Side-chain changes in a nanobody against the transport protein CorA

The target, from the magnesium and cobalt transport protein CorA of the Terrabacteria group: MFLEKQLGNGCTWINLDLDKLKKLEDLSEIYGLDKETIEYALDRNERAHMDYHRENWTVTFIYNVLNLKKDKAYYEAFPMTFIVEHRRLITISNTKNAYVIEQMTRYLDSHDTLSIYKFLFASLEIISNAYYPVIEQMDKSKDEVNGLLRQRTTKKNLFALSDLETGMVYLTAVAKQNRMLLEHIQGHALYRSFNEVERAV

The starting nanobody, 119 residues long: QVQLVESGGGLVQAGGSLRLSCTASGRTSSIKAMAWFRQAPGKEREFLATVYFSGSYTYYMDSVKGRFTISRDKGKNTVYLQMDSLKPEDTAVYYCTAAVPTRGPKEYWGQGTQVTVSS

Computed backbone of the complex, before any changes:
Amino acid sequence: MFLEKQLGNGCTWINLDLDKLKKLEDLSEIYGLDKETIEYALDRNERAHMDYHRENWTVTFIYNVLNLKKDKAYYEAFPMTFIVEHRRLITISNTKNAYVIEQMTRYLDSHDTLSIYKFLFASLEIISNAYYPVIEQMDKSKDEVNGLLRQRTTKKNLFALSDLETGMVYLTAVAKQNRMLLEHIQGHALYRSFNEVERAV
Amino acid sequence: QVQLVESGGGLVQAGGSLRLSCTASGRTSSIKAMAWFRQAPGKEREFLATVYFSGSYTYYMDSVKGRFTISRDKGKNTVYLQMDSLKPEDTAVYYCTAAVPTRGPKEYWGQGTQVTVSS
Repeated sequence: MFLEKQLGNGCTWINLDLDKLKKLEDLSEIYGLDKETIEYALDRNERAHMDYHRENWTVTFIYNVLNLKKDKAYYEAFPMTFIVEHRRLITISNTKNAYVIEQMTRYLDSHDTLSIYKFLFASLEIISNAYYPVIEQMDKSKDEVNGLLRQRTTKKNLFALSDLETGMVYLTAVAKQNRMLLEHIQGHALYRSFNEVERAV
Repeated sequence: QVQLVESGGGLVQAGGSLRLSCTASGRTSSIKAMAWFRQAPGKEREFLATVYFSGSYTYYMDSVKGRFTISRDKGKNTVYLQMDSLKPEDTAVYYCTAAVPTRGPKEYWGQGTQVTVSS
């Protein structure tokens, strides 16, 4: 879903949907993204991490988004790219994380003026909050299977328990990686500079 | 390090057009974007439009979209604001800005040019 929203004071949010992008060259030719940034955005297996480009004050990072649709024995997460510039936030999304874009839009519409940093952290919180209900449901399912196994051990229930434990370990690790990145971004000097520029005389 | 000079302001009748210019001088090679703001008497400063130097991205506020056009002359470090279908509500001091992210995000501002739209 392509969209363009004003945060206030000349700060803009642009969302680019990779599944609907007609020309990949538009990332560089229209939006001015460099080769390294485009490579990060196209790598569907990237782990949560951050790159800071001091010479142009651009931060690019990957945050993993829960796919709400369970396509396998367990839920999966897929990367979403955030590119933070002085007055522009570019998000690169796909169909699987459209619910995040919708929630980010509702958050923005409920506020008069937002800094890029405030909007960014609200967005990362939206992503993080999606994990907890799913992990809770998996934990309840684990308790049910353990109850059945205490009565009678079956191959079906042993496989179900194994899948649940594997899925929970996976999602917990992804959520922890996201959390560590969030804390790193909060301490970054770029955040302070954006707030100071918004109030410069 | 960067100086901005606006020109092209003046008095115009409603429905008319003006073209504002902003010329950057000094250390201009690090400019990432230029933008236009305006401030009417007794009102807060208002963002109008921006153009990015890497790529071709532009953005306009709804209040001016379709009437105002931001453009640049790559060879002269000059940005223009073409203002068509002007209304008395467009009366304001118009400011040019340049974003220069060197040792942190730094913005430079021009001194402004007055635009007055009469009925």

The modelled site spans a target helix (S28 to Y31), strand residues including E4, T12, I14, W57 and R88, and loop residues including G32, N56, H86 and R87. The nanobody's CDR2 loop meets the helix and neighbouring strands, while its CDR3 lies along target N56, W57, H86 and R87. Numbering runs sequentially along each chain and follows no antibody scheme.

Nothing here is measured in a lab: the structures are predictions, and each outcome is computed from the predicted interface. Every variant is compared with the parent sequence, the best design up to that point.

The first variant changes R to K at position 103, in CDR3, and predicted affinity increases. Arginine only grazes target W57, and lysine does the same while keeping the positive charge, so the contacts do not explain the gain. K103 joins the parent sequence.

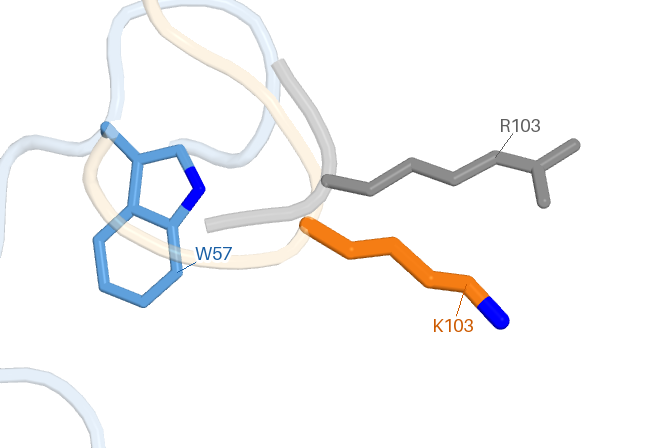
R to K at position 103 beside target W57, with the old side chain gray, the new one orange and target residues blue. Each close-up shows one of several predicted models, with close polar atoms joined by dashes; the text follows the consensus of the predictions, so the two can differ.

Changing Y to W at position 57, in CDR2, makes the modelled interaction much weaker. The tyrosine hydrogen-bonds to target E4, rests against I14, I30, Y31 and R88, and pairs its backbone with that of I30. With tryptophan, the nanobody has no reliable placement. The larger ring lacks the hydroxyl and probably fits poorly among so many neighbours, so Y57 stays.

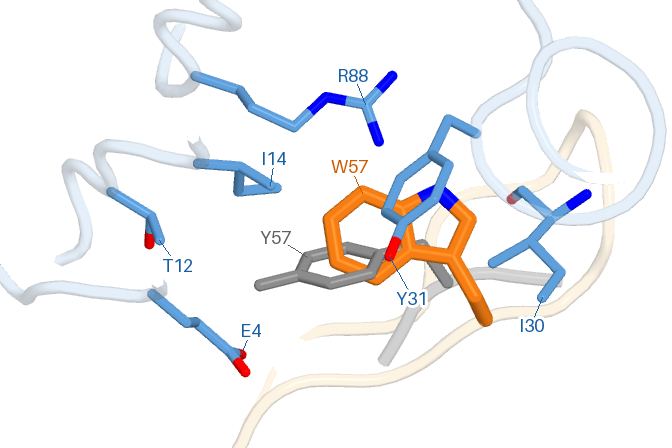
Y to W at position 57, laid onto the parent's pose, with target E4, T12, I14, I30, Y31 and R88.

With K to I at position 106, in CDR3, predicted affinity holds steady. Lysine brushes target H86, whereas isoleucine brushes E198 and A200, so neither seems to contribute much. Elsewhere, nanobody K32 in CDR1 gains hydrogen bonds to target T58 and the N56 backbone, plus contact with E85. These bring no net benefit, and the change is dropped.

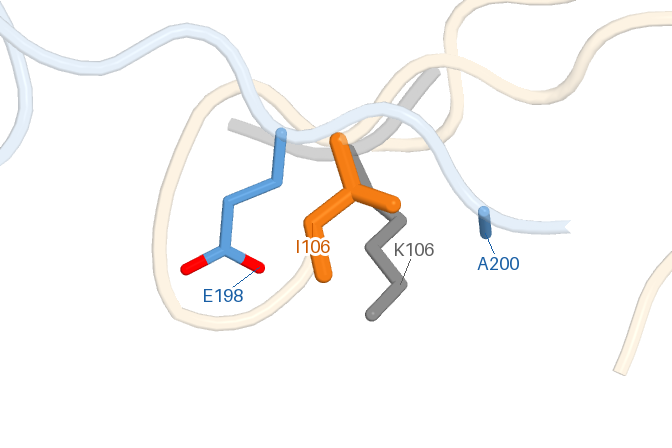
K to I at position 106, with target E198 and A200.

A to I at position 99, also in CDR3, strengthens the modelled interaction. Alanine hardly reaches target H86, but isoleucine settles against both H86 and R87. Even polar residues offer surfaces for hydrophobic packing, such as a histidine ring or the carbon stem of an arginine. Nanobody K32 again picks up its contacts with N56, T58 and E85. Since those bring no gain in the previous variant, the added packing is the likelier cause. The parent sequence now carries I99 and K103.

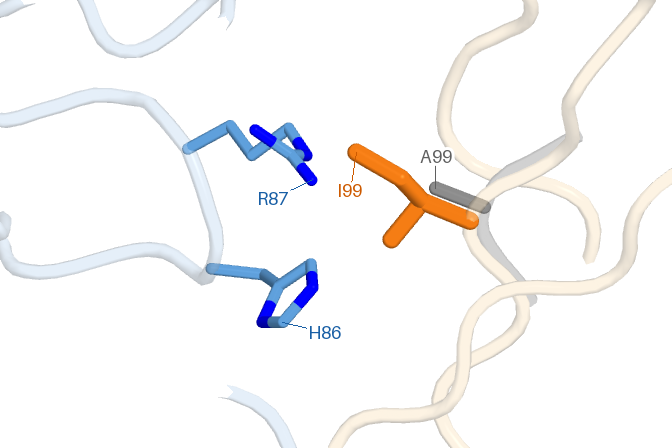
A to I at position 99, with target H86 and R87.

Predicted affinity decreases sharply with Y to R at position 59, in CDR2. The tyrosine lies against target E4 and T12. The arginine variant docks differently, forming a salt bridge with target E165 while sitting near the like charge of K142. Losing the flat ring may unsettle the original arrangement, and a salt bridge in another pose does not compensate. Y59 is retained.

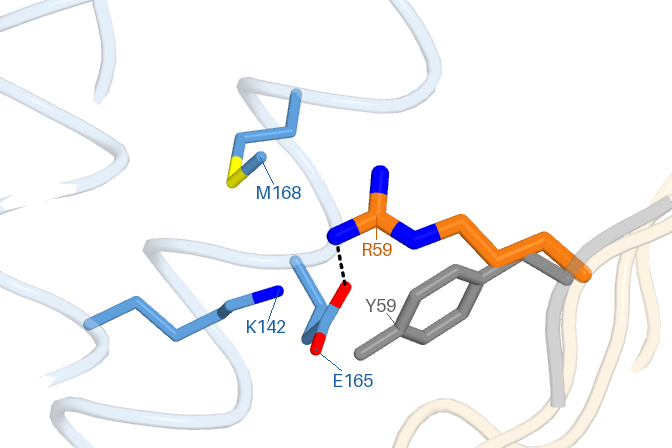
Y to R at position 59, with the parent laid onto the new pose and target K142, E165 and M168 drawn.

S to G at position 54, in CDR2, leaves the modelled interaction about as strong as before. Serine hydrogen-bonds to the backbone of target G32, while glycine only skims S28, Y31 and G32. That bond appears dispensable, perhaps because water can satisfy the same groups. The parent sequence keeps serine.

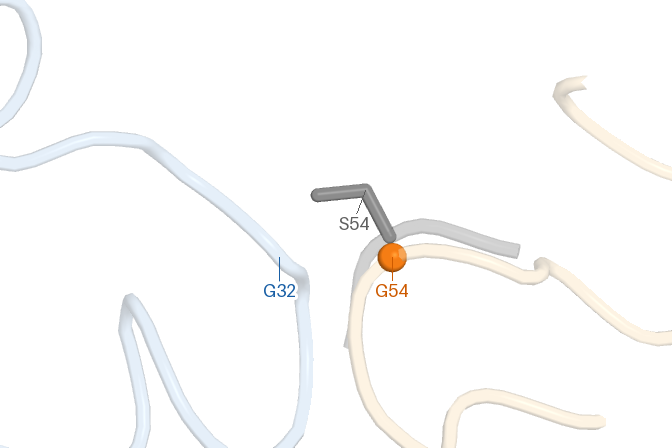
S to G at position 54, with target G32.

When CDR3 takes P to D at position 101, predicted affinity decreases. Proline nestles against target N56 and W57, and aspartate keeps only the N56 contact. Nanobody K32 also loses its hydrogen bond to the N56 backbone, although framework F47 gains contact with target Q6. A nonpolar ring plausibly suits the tryptophan better than a carboxylate does, and proline may also stiffen the loop. P101 stays.

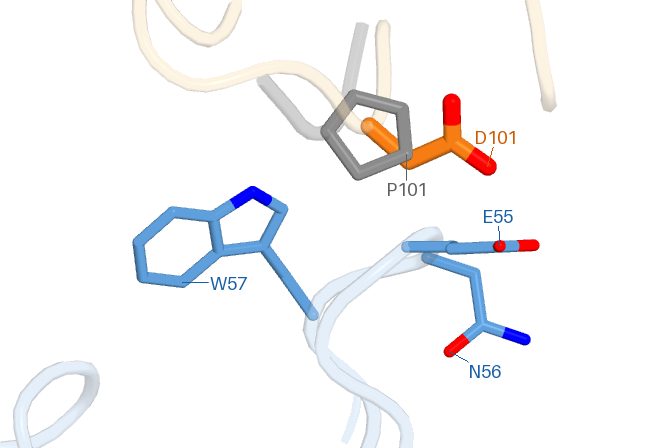
P to D at position 101, with target E55, N56 and W57.

Next door, T to M at position 102 greatly weakens the modelled interaction. In the parent sequence, threonine makes only slight contact with target W57, yet the methionine variant cannot be placed with confidence. So small a contact does not explain the loss. The longer chain may crowd the target, or the loop may rely on threonine for its shape. The change is discarded.

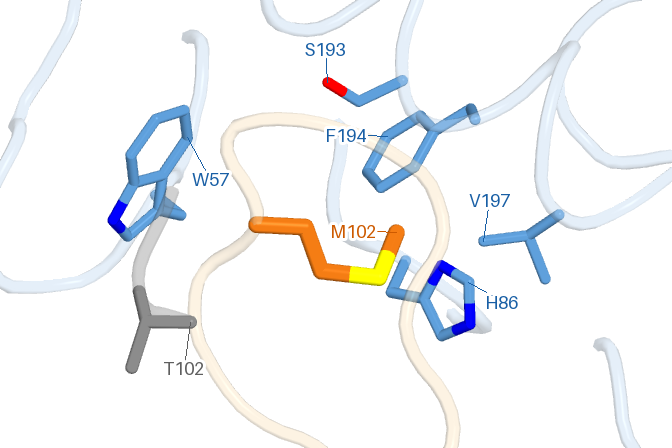
T to M at position 102, laid onto the parent's pose, with target W57, H86, S193, F194 and V197.

Back in CDR2, Y to I at position 52 brings a steep decrease in predicted affinity. The tyrosine leans on target R88, and with isoleucine no dependable pose emerges. Aromatic rings pair well with arginine, and a shorter, branched side chain probably cannot offer the same broad face. The parent sequence keeps Y52.

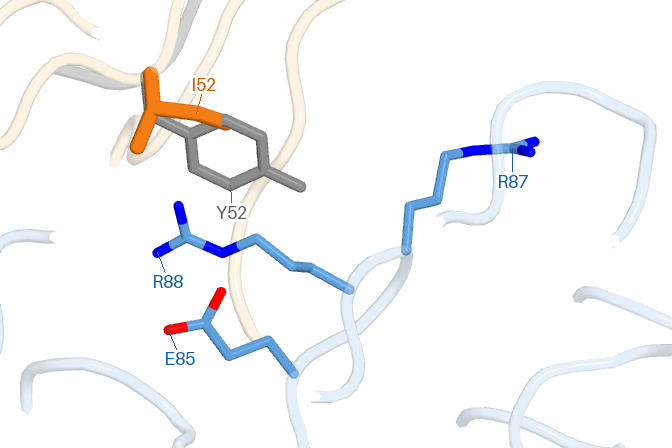
Y to I at position 52, laid onto the parent's pose, with target E85, R87 and R88.

The modelled interaction gets far weaker with G to Y at position 55, in CDR2. Glycine sits in light contact with target S28, E29, I30 and G32, at the end of the helix, whereas the tyrosine variant has no settled position. There may be little room for a side chain, or the turn may need backbone angles that glycine adopts most easily. G55 remains.

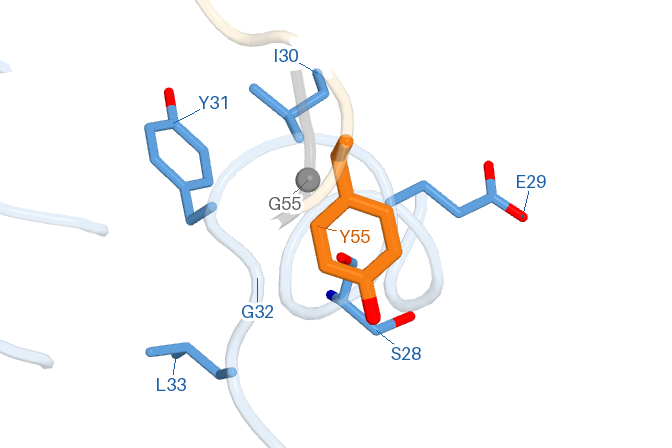
G to Y at position 55, laid onto the parent's pose, with target S28 through L33.

For G to N at position 104, in CDR3, predicted affinity decreases greatly. This glycine has no consistent contact with the target, yet the asparagine variant's placement becomes uncertain. The contacts offer no explanation, though glycine may help CDR3 bend into shape. The change is not kept.

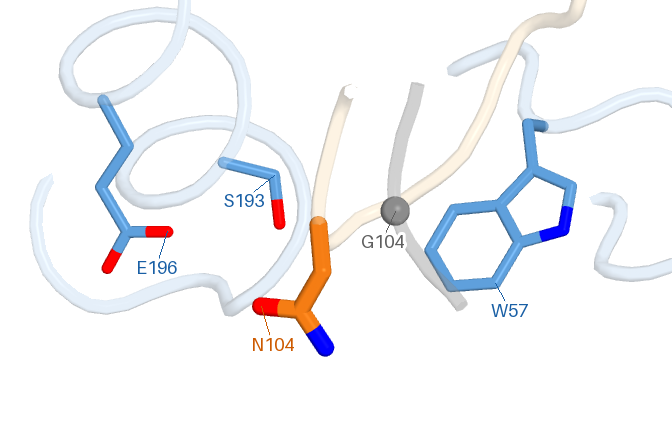
G to N at position 104, laid onto the parent's pose, with target W57, S193 and E196.

Y to R at position 52 makes the modelled interaction much weaker. The ring's contact with target R88 gives way to an unreliable pose. Positive charge near R88 could be unfavorable, but uncharged isoleucine also fares badly, which points to the missing ring as the shared cause. Tyrosine stays.

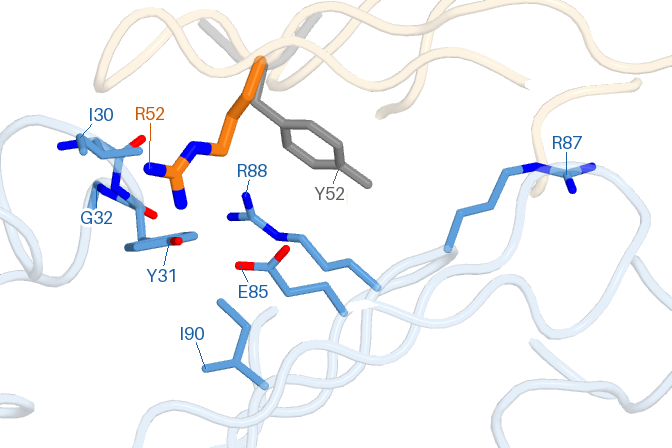
Y to R at position 52, laid onto the parent's pose, with target I30, Y31, G32, E85, R87 and R88.

Predicted affinity is essentially unchanged by S to V at position 54. Valine trades the serine's hydrogen bond for simple contact with target G32. As with glycine, losing the hydroxyl seems to cost little, and the parent sequence stands.

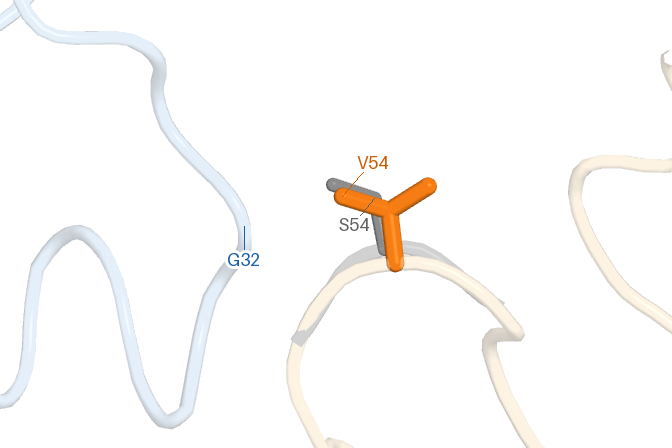
S to V at position 54, with target G32.

G to M at position 55 causes a large decrease in predicted affinity. Glycine's light contacts with the target helix are replaced by no dependable pose at all. Flexible methionine does no better than bulky tyrosine, which supports a need for either minimal size or glycine's backbone freedom. G55 is kept.

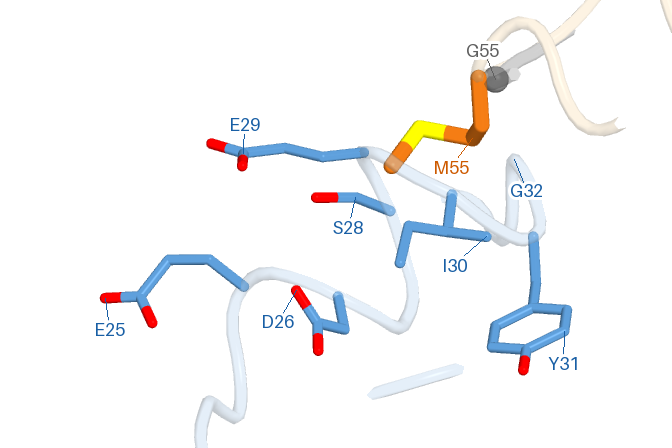
G to M at position 55, laid onto the parent's pose, with target E25, D26 and S28 through G32.

With Y to Q at position 52, the modelled interaction gets far weaker. The tyrosine's contact with target R88 is lost, and the nanobody's position is uncertain. Hydrophobic, charged and neutral polar replacements all fare poorly, suggesting that the aromatic side chain itself matters. Y52 remains in the parent sequence.

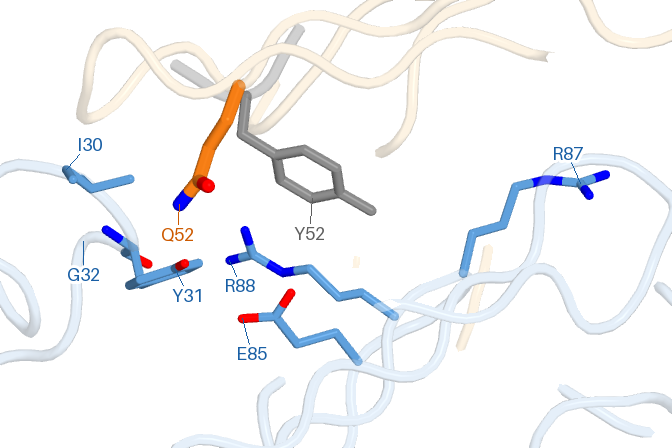
Y to Q at position 52, laid onto the parent's pose, with target I30, Y31, G32, E85, R87 and R88.

S to R at position 54 leaves predicted affinity about level. Arginine rests against target G32 in place of the hydrogen bond, and nanobody K32 loses its packing against target E85. Tolerance of glycine, valine and arginine suggests that this side chain has open space around it. The change is not adopted.

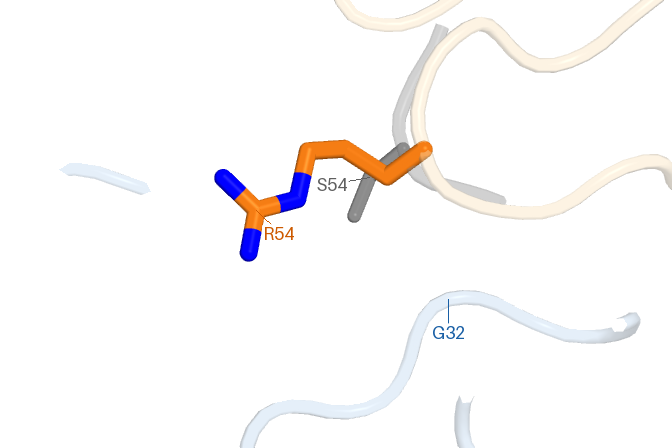
S to R at position 54, with target G32.

The best design overall combines A to I at position 99 with R to K at position 103. Its predicted affinity is higher than that of the starting nanobody, and its modelled interface is moderately confident.

The final sequence: QVQLVESGGGLVQAGGSLRLSCTASGRTSSIKAMAWFRQAPGKEREFLATVYFSGSYTYYMDSVKGRFTISRDKGKNTVYLQMDSLKPEDTAVYYCTAIVPTKGPKEYWGQGTQVTVSS

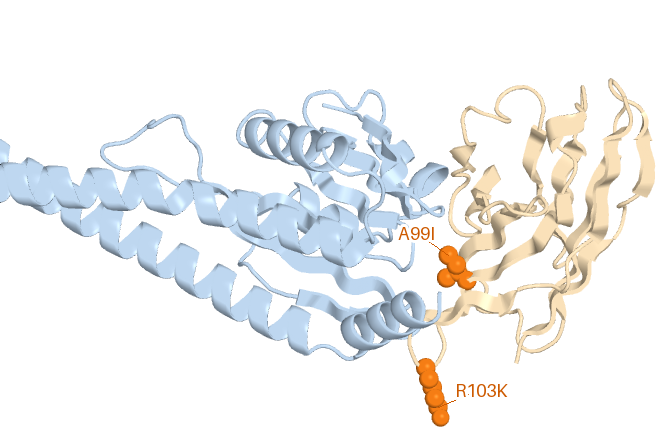
The whole final complex, with the target pale blue, the nanobody pale orange and the side chains that differ from the start as orange spheres.

Against this target, the predictions favor a CDR2 that keeps its tyrosines: Y52 against target R88, Y57 bonded to E4 and surrounded by I14, Y31 and R88, and Y59 against E4 and T12. In CDR3 they favor nonpolar packing, with I99 on target H86 and R87 and P101 on N56 and W57. They also prefer lysine to arginine at position 103, for reasons the contacts leave open. Nanobody S56 bonds to the target helix backbone, and K32 and E107 form salt bridges with target E85 and R87 respectively, though no variant changes these three positions.

Nanobody positions 54 and 106 tolerate the changes tried, without predicted gain. The predictions disfavor replacing the CDR2 tyrosines, even with tryptophan at position 57, putting aspartate at 101 or methionine at 102, and adding side chains at G55 or G104, however little those glycines touch the target.